# A nanobody along the strands of an archaeal ribonucleoprotein

A phenylalanine stood out among the strand residues of this site, on a ribonucleoprotein from a Nitrosopumilaceae archaeon. Greasy side chains lay near it, interspersed with charged ones. All structures and binding outcomes described here were computed, and none was measured.

Target sequence: MQQNVGKEVLIRLKSNITAKGKLKNFDQHLNLSLKDGNVKSEEKTELFDSMLLRGSDILMVSLSNNDHSKLKH

Starting nanobody: QVQLVESGGGSAQPGGSLRLSCAVSGSLNSGTVIGWFRQAPGKQRELVARIRIADGSTNYADSVKGRFTISRDNGWNTVYLQSNSLKPEDSAVYYCNVMKMLEDIDVVLSYWGQGTQVTVSS

The predicted pose of the binder on its target:
Amino acid sequence: MQQNVGKEVLIRLKSNITAKGKLKNFDQHLNLSLKDGNVKSEEKTELFDSMLLRGSDILMVSLSNNDHSKLKH
Amino acid sequence: QVQLVESGGGSAQPGGSLRLSCAVSGSLNSGTVIGWFRQAPGKQRELVARIRIADGSTNYADSVKGRFTISRDNGWNTVYLQSNSLKPEDSAVYYCNVMKMLEDIDVVLSYWGQGTQVTVSS
Repeated sequence: MQQNVGKEVLIRLKSNITAKGKLKNFDQHLNLSLKDGNVKSEEKTELFDSMLLRGSDILMVSLSNNDHSKLKH
Repeated sequence: QVQLVESGGGSAQPGGSLRLSCAVSGSLNSGTVIGWFRQAPGKQRELVARIRIADGSTNYADSVKGRFTISRDNGWNTVYLQSNSLKPEDSAVYYCNVMKMLEDIDVVLSYWGQGTQVTVSS
């Protein structure tokens, strides 16, 4: 899951917030870095060039985009 | 959606000055920090200076203290880097950056300009 660096991911965060972007890296503390994405709350969507997330705020990570050959099992 | 456009780069002789400008559009909040970074060929991007919206406090890299000054207009529509006493080692692409903290969670959103080249002759 986190080993899909370079792929677009959808991340569910605390407080009903979701983030979407390309996974750039993660560190030994499970913090994630995304690029070229957006963060959504119930009322607002905000674009970003990069985003740093703490692992403790992450509830779920999933692949979210259009590379069907890499999602097949 | 924050957008950033740098200008004011160019060539200078050692000891000269340049004033860089960053036009900022989009919504900012009190948790926002605006800064200048630079990247020379073959090196990592490094912080040069930053200014916090909440209280106007500034920080500088040791390599530029006393020579560079970050400032802004009253509306935060433009952030400046006054770069004095330039040295050849200041040559780099200079990037404006906005870091916007979402206060409900520990999330930092970052926005970058396209960069402006500064070249100081040796």

Numbering runs sequentially along each chain, without an antibody scheme. The nanobody's CDR3 loop paired its backbone with target Asp49, Ser50 and Leu52 and laid side chains against the phenylalanine, Phe48. Each step altered the baseline, the best design up to that point. Substituted residues always belonged to the nanobody, and the residues they touched to the target.

## The paired strand of CDR3

The first step changed Ser110 to Ile. The serine had made backbone hydrogen bonds with target Asp49 and Ser50 and rested against Ser50. This binder was predicted to bind more strongly and became the baseline. Isoleucine kept those contacts and reached Leu52, while nanobody Ile105 picked up Lys14. A branched, nonpolar side chain probably suited both the strand geometry and the neighboring leucine.

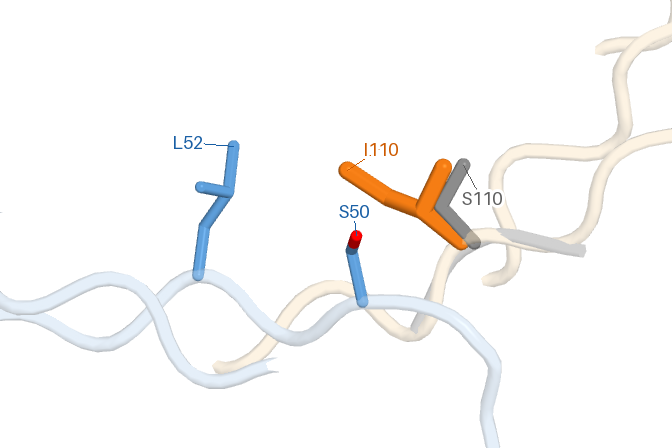
Ser110 to Ile beside target Ser50 and Leu52, with the old side chain gray, the new one orange and target residues blue. The close-ups each come from a single predicted structure, whose polar contacts are dashed; the text goes by what most predictions agree on, which may be fewer bonds.

Next came Lys100 to Gln, Leu102 to Val and Val107 to Ile. Lys100 had formed a salt bridge with target Glu46, Leu102 had no regular partner, and Val107 had pressed against Met51 and Leu53. Together they produced a large predicted loss in binding, and the baseline stood. No reliable complex emerged. Losing the salt bridge or crowding position 107 may have mattered, but the effects could not be separated.

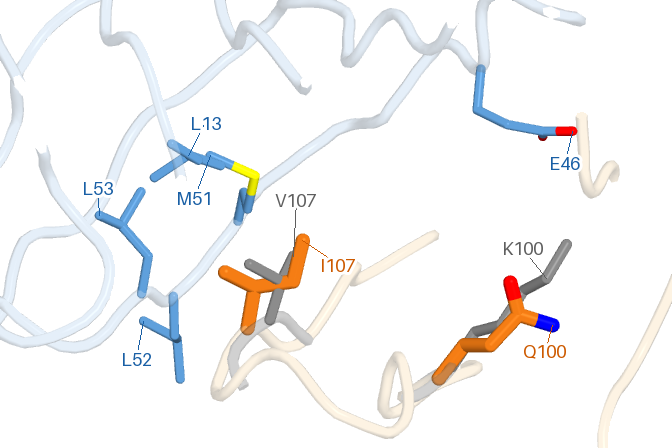
Val107 to Ile and Lys100 to Gln, with target Glu46, Met51 and Leu53.

The following step paired Val108 to Ile with Tyr111 to Trp. The valine's backbone had bonded to target Leu52. The tyrosine had covered Leu47 and Phe48 and hydrogen-bonded to Glu46 and the Leu47 backbone. Given both substitutions, the model expected improved binding, and both were carried forward. Ile108 preserved the backbone pairing, while Trp111 traded the Glu46 hydrogen bond for packing against that residue and kept the rest. The broader ring may have covered this patch better, although Ile108 could also have contributed.

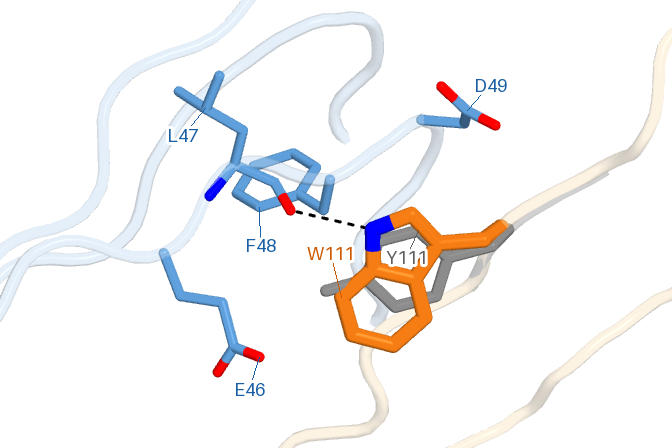
Tyr111 to Trp against target Glu46, Leu47 and Phe48.

## CDR2 and the contacts along CDR3

One step changed nanobody Ala54 to Gly, at a CDR2 position with no lasting target contact. The modelled complex was about as tight as before, so alanine stayed. Glycine found no partner either, consistent with a position outside the interface.

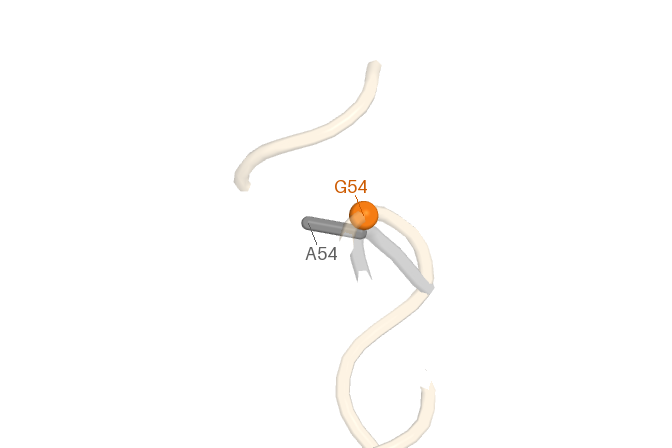
Ala54 to Gly, with no target residue close enough to draw.

Asp106 to Gly was then combined with Val107 to Asn. The aspartate had packed and formed a salt bridge with target Arg54, and its backbone had bonded to Asp57, whose like charge lay close. Val107 had sat on Met51 and Leu53. This binder was expected to bind less tightly and was set aside. Glycine kept only the backbone bond, while asparagine retained the valine's partners and added a hydrogen bond to the Arg54 backbone. That bond apparently could not repay the lost salt bridge, the polar group on a greasy surface, or both.

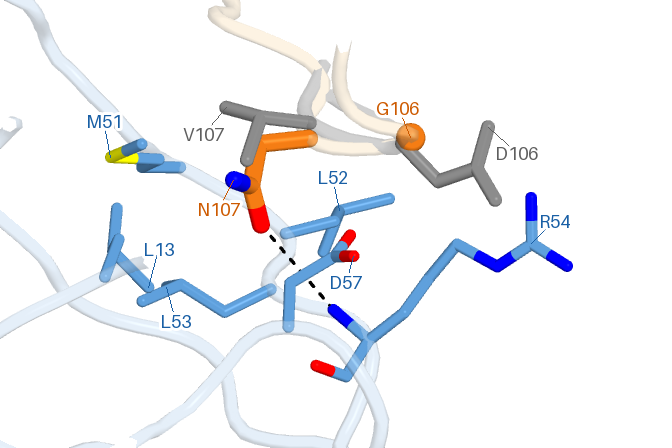
Val107 to Asn and Asp106 to Gly, with target Met51, Leu53, Arg54 and Asp57.

The next substitutions were Ile110 to Asn and Trp111 to Tyr. The isoleucine had touched target Ser50 and Leu52, and the tryptophan Glu46, Leu47 and Phe48. Relative to the baseline, they made the predicted interaction much weaker and were dropped. Tyrosine recovered its original contacts, while asparagine held the backbone bonds but lost Leu52. Backbone pairing alone seemed unable to make up for reduced nonpolar cover.

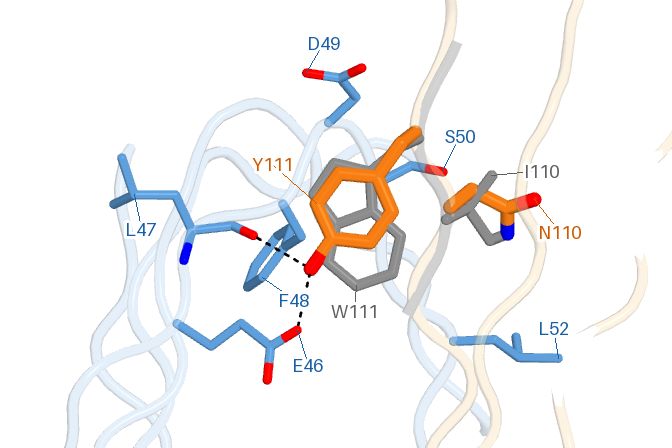
Trp111 to Tyr and Ile110 to Asn, along target residues Glu46 to Ser50 and Leu52.

## The Phe48 and Ile17 patches

Lys100 to Tyr, Ile105 to Leu and Leu109 to Thr came together. Lys100 had paired with target Glu46, Ile105 had lain on Leu13 and Ile17, and Leu109 had nestled among Val39, Glu46, Phe48 and Met51. This binder was computed to bind far more weakly, leaving the baseline unchanged. Its placement was too uncertain to read. Removing the charge at 100 and putting a small polar residue at 109 were both plausible causes.

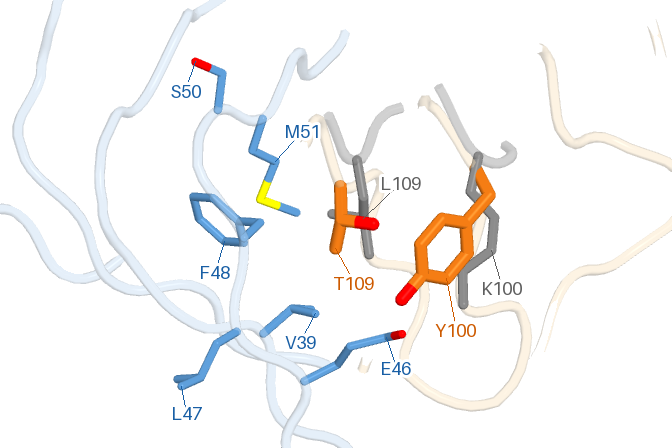
Leu109 to Thr and Lys100 to Tyr, laid onto the earlier design's pose near target Val39, Glu46, Phe48 and Met51.

A single substitution, Ile105 to Thr, replaced the residue lying on target Leu13 and Ile17. It produced little net change in predicted binding and was not kept. Threonine only grazed Ile17 and Asp57, and nanobody Val107 exchanged its Leu53 contact for Asp57. The isoleucine's packing had apparently contributed little.

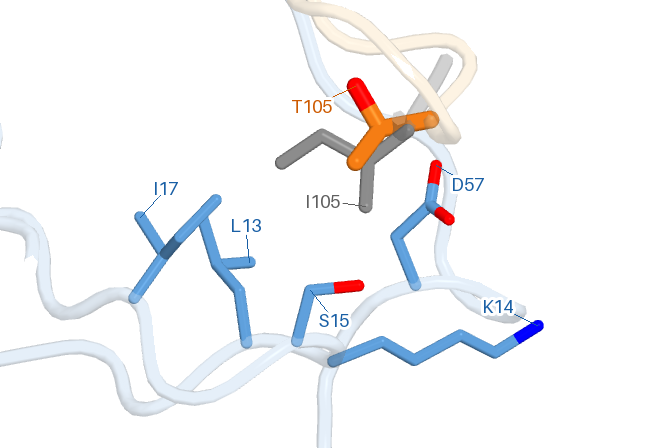
Ile105 to Thr near target Leu13, Ile17 and Asp57.

Then came Asp104 to Gly and Leu109 to Pro. The aspartate had merely brushed target Ser15, whereas the leucine had met Val39, Glu46, Phe48 and Met51. The model expected greatly diminished binding, and the pair was discarded. No dependable pose remained. Proline lacks both leucine's reach and a backbone NH, so it may have disrupted the strand, though glycine could also have loosened the loop.

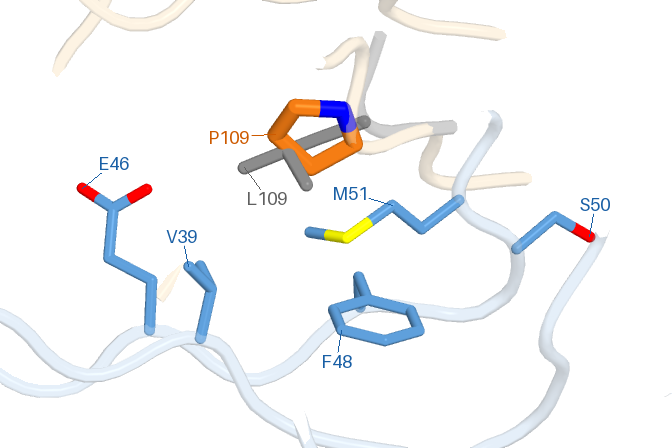
Leu109 to Pro among target Val39, Glu46, Phe48 and Met51.

Another step introduced Glu103 to Pro, Asp104 to Pro and Ile105 to Leu. Glu103 had no steady partner, Asp104 had skimmed target Ser15, and Ile105 had touched Leu13 and Ile17. The modelled complex was tighter, and this design became the baseline. The prolines added no contacts, but Leu105 extended its packing to Lys14 and Asp57. That reach, a stiffer loop or the removal of negative charge could each have helped. Leu105's earlier appearance in a losing combination pointed suspicion there toward positions 100 and 109.

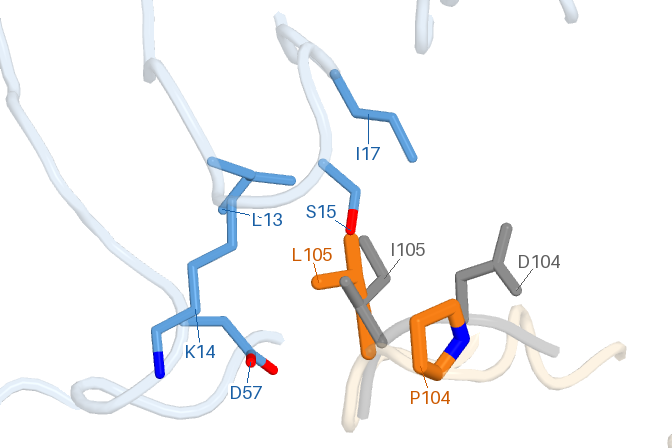
Ile105 to Leu and Asp104 to Pro, with target Leu13, Lys14, Ser15, Ile17 and Asp57.

## The rim and the length of CDR3

In CDR1, a step changed Ser27 to Thr, where serine had lightly touched target Lys44 and Glu46. This binder was predicted to bind about as tightly as the baseline, which was retained. Threonine grazed only Glu46, and nanobody Ile108 lost its packing against Leu52. Neither shift seemed to matter much.

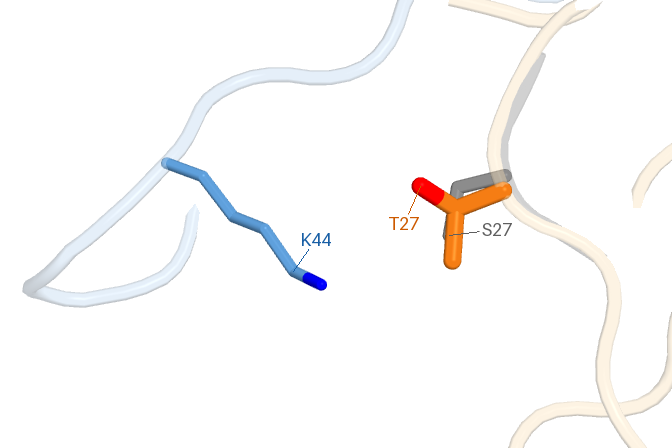
Ser27 to Thr near target Lys44.

Val107 to Leu, Ile110 to Lys and Trp111 to Arg followed. The valine had contacted target Met51 and Leu53, the isoleucine Ser50 and Leu52, and the tryptophan Glu46, Leu47 and Phe48. They made the computed interaction much weaker and were not adopted. Leu107 swapped Met51 for Leu13, Lys110 kept only backbone bonds, and nanobody Leu109 lost Val39. Arg111 stayed on Leu47 and Phe48 but gave up Glu46 and the Leu47 backbone bond. Its new salt bridge to Asp49, and new packing there by nanobody Trp112, apparently could not offset these losses.

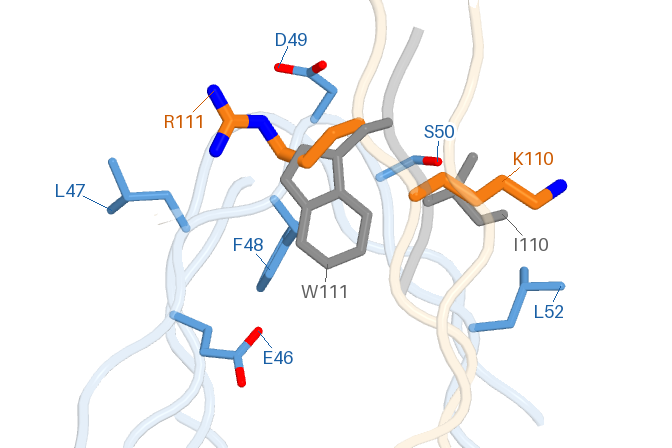
Trp111 to Arg and Ile110 to Lys, with target Leu47, Phe48, Asp49, Ser50 and Leu52.

The next step changed Met99 to Asn, at a CDR3 position without a consistent target contact. The resulting binder was predicted to bind about as strongly, and methionine remained. Asparagine also stayed clear of the target, which probably explained the indifference.

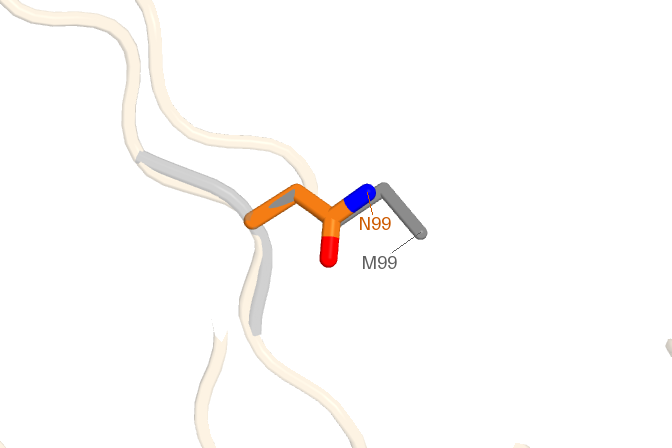
Met99 to Asn, with no target residue within drawing range.

Leu105 to Glu, Ile110 to His and Trp111 to Ile were then tried together. Leu105 had spanned target Leu13, Lys14, Ile17 and Asp57, Ile110 had lain on Ser50 and Leu52, and Trp111 had covered Glu46, Leu47 and Phe48. They produced a steep loss in predicted binding, and the baseline held. No credible arrangement was found. Glutamate might have repelled Asp57, while the other substitutions might have spoiled packing along the strand.

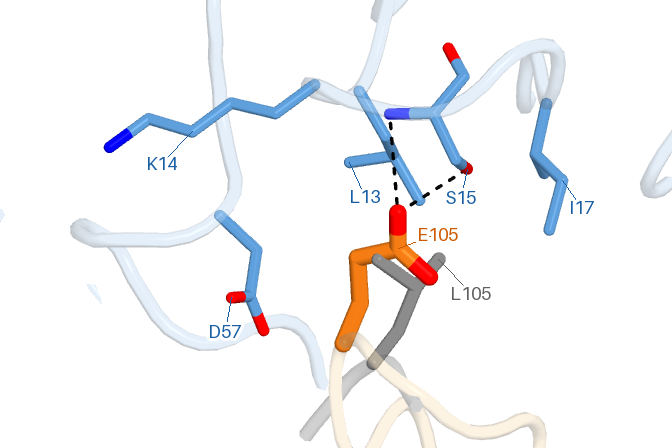
Leu105 to Glu near target Leu13, Lys14, Ile17 and Asp57.

A further step combined Leu105 to Tyr with Leu109 to Ile. Leu105 had rested on target Leu13, Lys14, Ile17 and Asp57, and Leu109 on Val39, Phe48 and Met51. The model expected sharply diminished binding, so both leucines stayed. The complex could not be placed with confidence. Tyrosine may have been too bulky, or isoleucine's branch near the backbone may have fitted poorly beside Phe48.

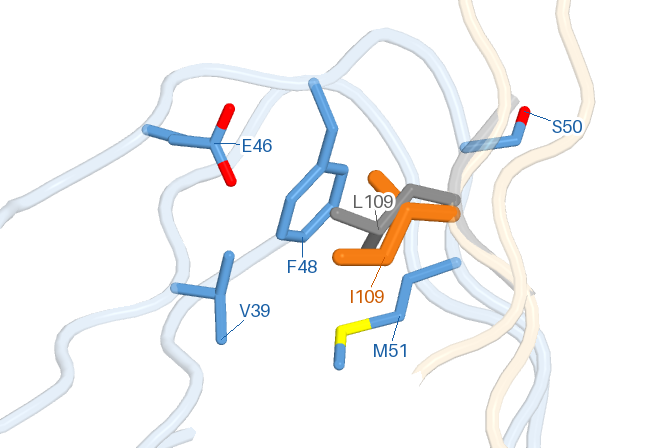
Leu109 to Ile among target Val39, Phe48 and Met51.

Back in CDR2, nanobody Ile53 to Leu altered a residue with no persistent target contact. The modelled complex was essentially no different, and isoleucine was kept. Leucine likewise remained outside the interface.

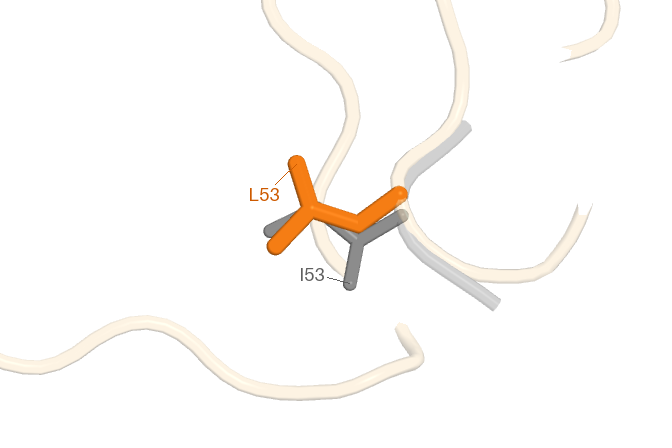
Ile53 to Leu, with no target residue near enough to show.

## The whole interface

The best design carried Pro103, Pro104, Leu105, Ile108, Ile110 and Trp111. It was predicted to bind far better than the starting nanobody, with moderate confidence in its interface.

Final nanobody: QVQLVESGGGSAQPGGSLRLSCAVSGSLNSGTVIGWFRQAPGKQRELVARIRIADGSTNYADSVKGRFTISRDNGWNTVYLQSNSLKPEDSAVYYCNVMKMLPPLDVILIWWGQGTQVTVSS

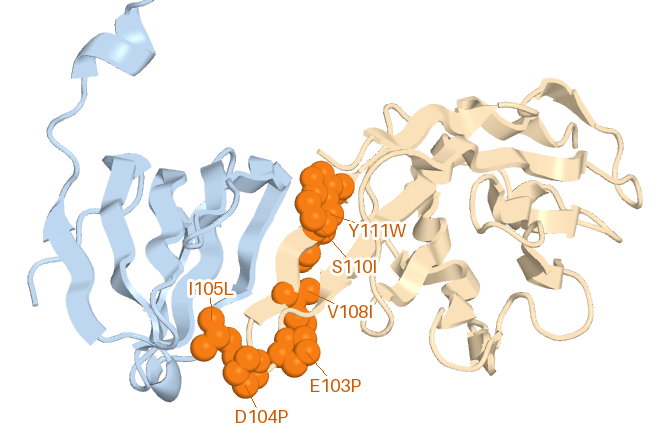
The final complex, with the target pale blue, the nanobody pale orange and side chains differing from the start as orange spheres.

The predictions favored a CDR3 strand whose backbone at 108 and 110 paired with target Asp49, Ser50 and Leu52, reinforced by nonpolar side chains. Isoleucine at 110, reaching Leu52, had the only isolated gain. Evidence from combinations favored valine at 107 on Met51 and Leu53, leucine at 109 among Val39, Phe48 and Met51, and tryptophan at 111 over Leu47 and Phe48. Leucine at 105, following the prolines, suited the Ile17 patch, although that position had tolerated threonine. Nanobody Lys100 and Asp106 appeared worth keeping opposite target Glu46 and Arg54.

The predictions disfavored combinations that put polar or charged residues at 110, replaced Val107 or Leu109, or removed the charge at 100 or 106. Substitutions at nanobody positions 27, 53, 54 and 99 offered little predicted benefit.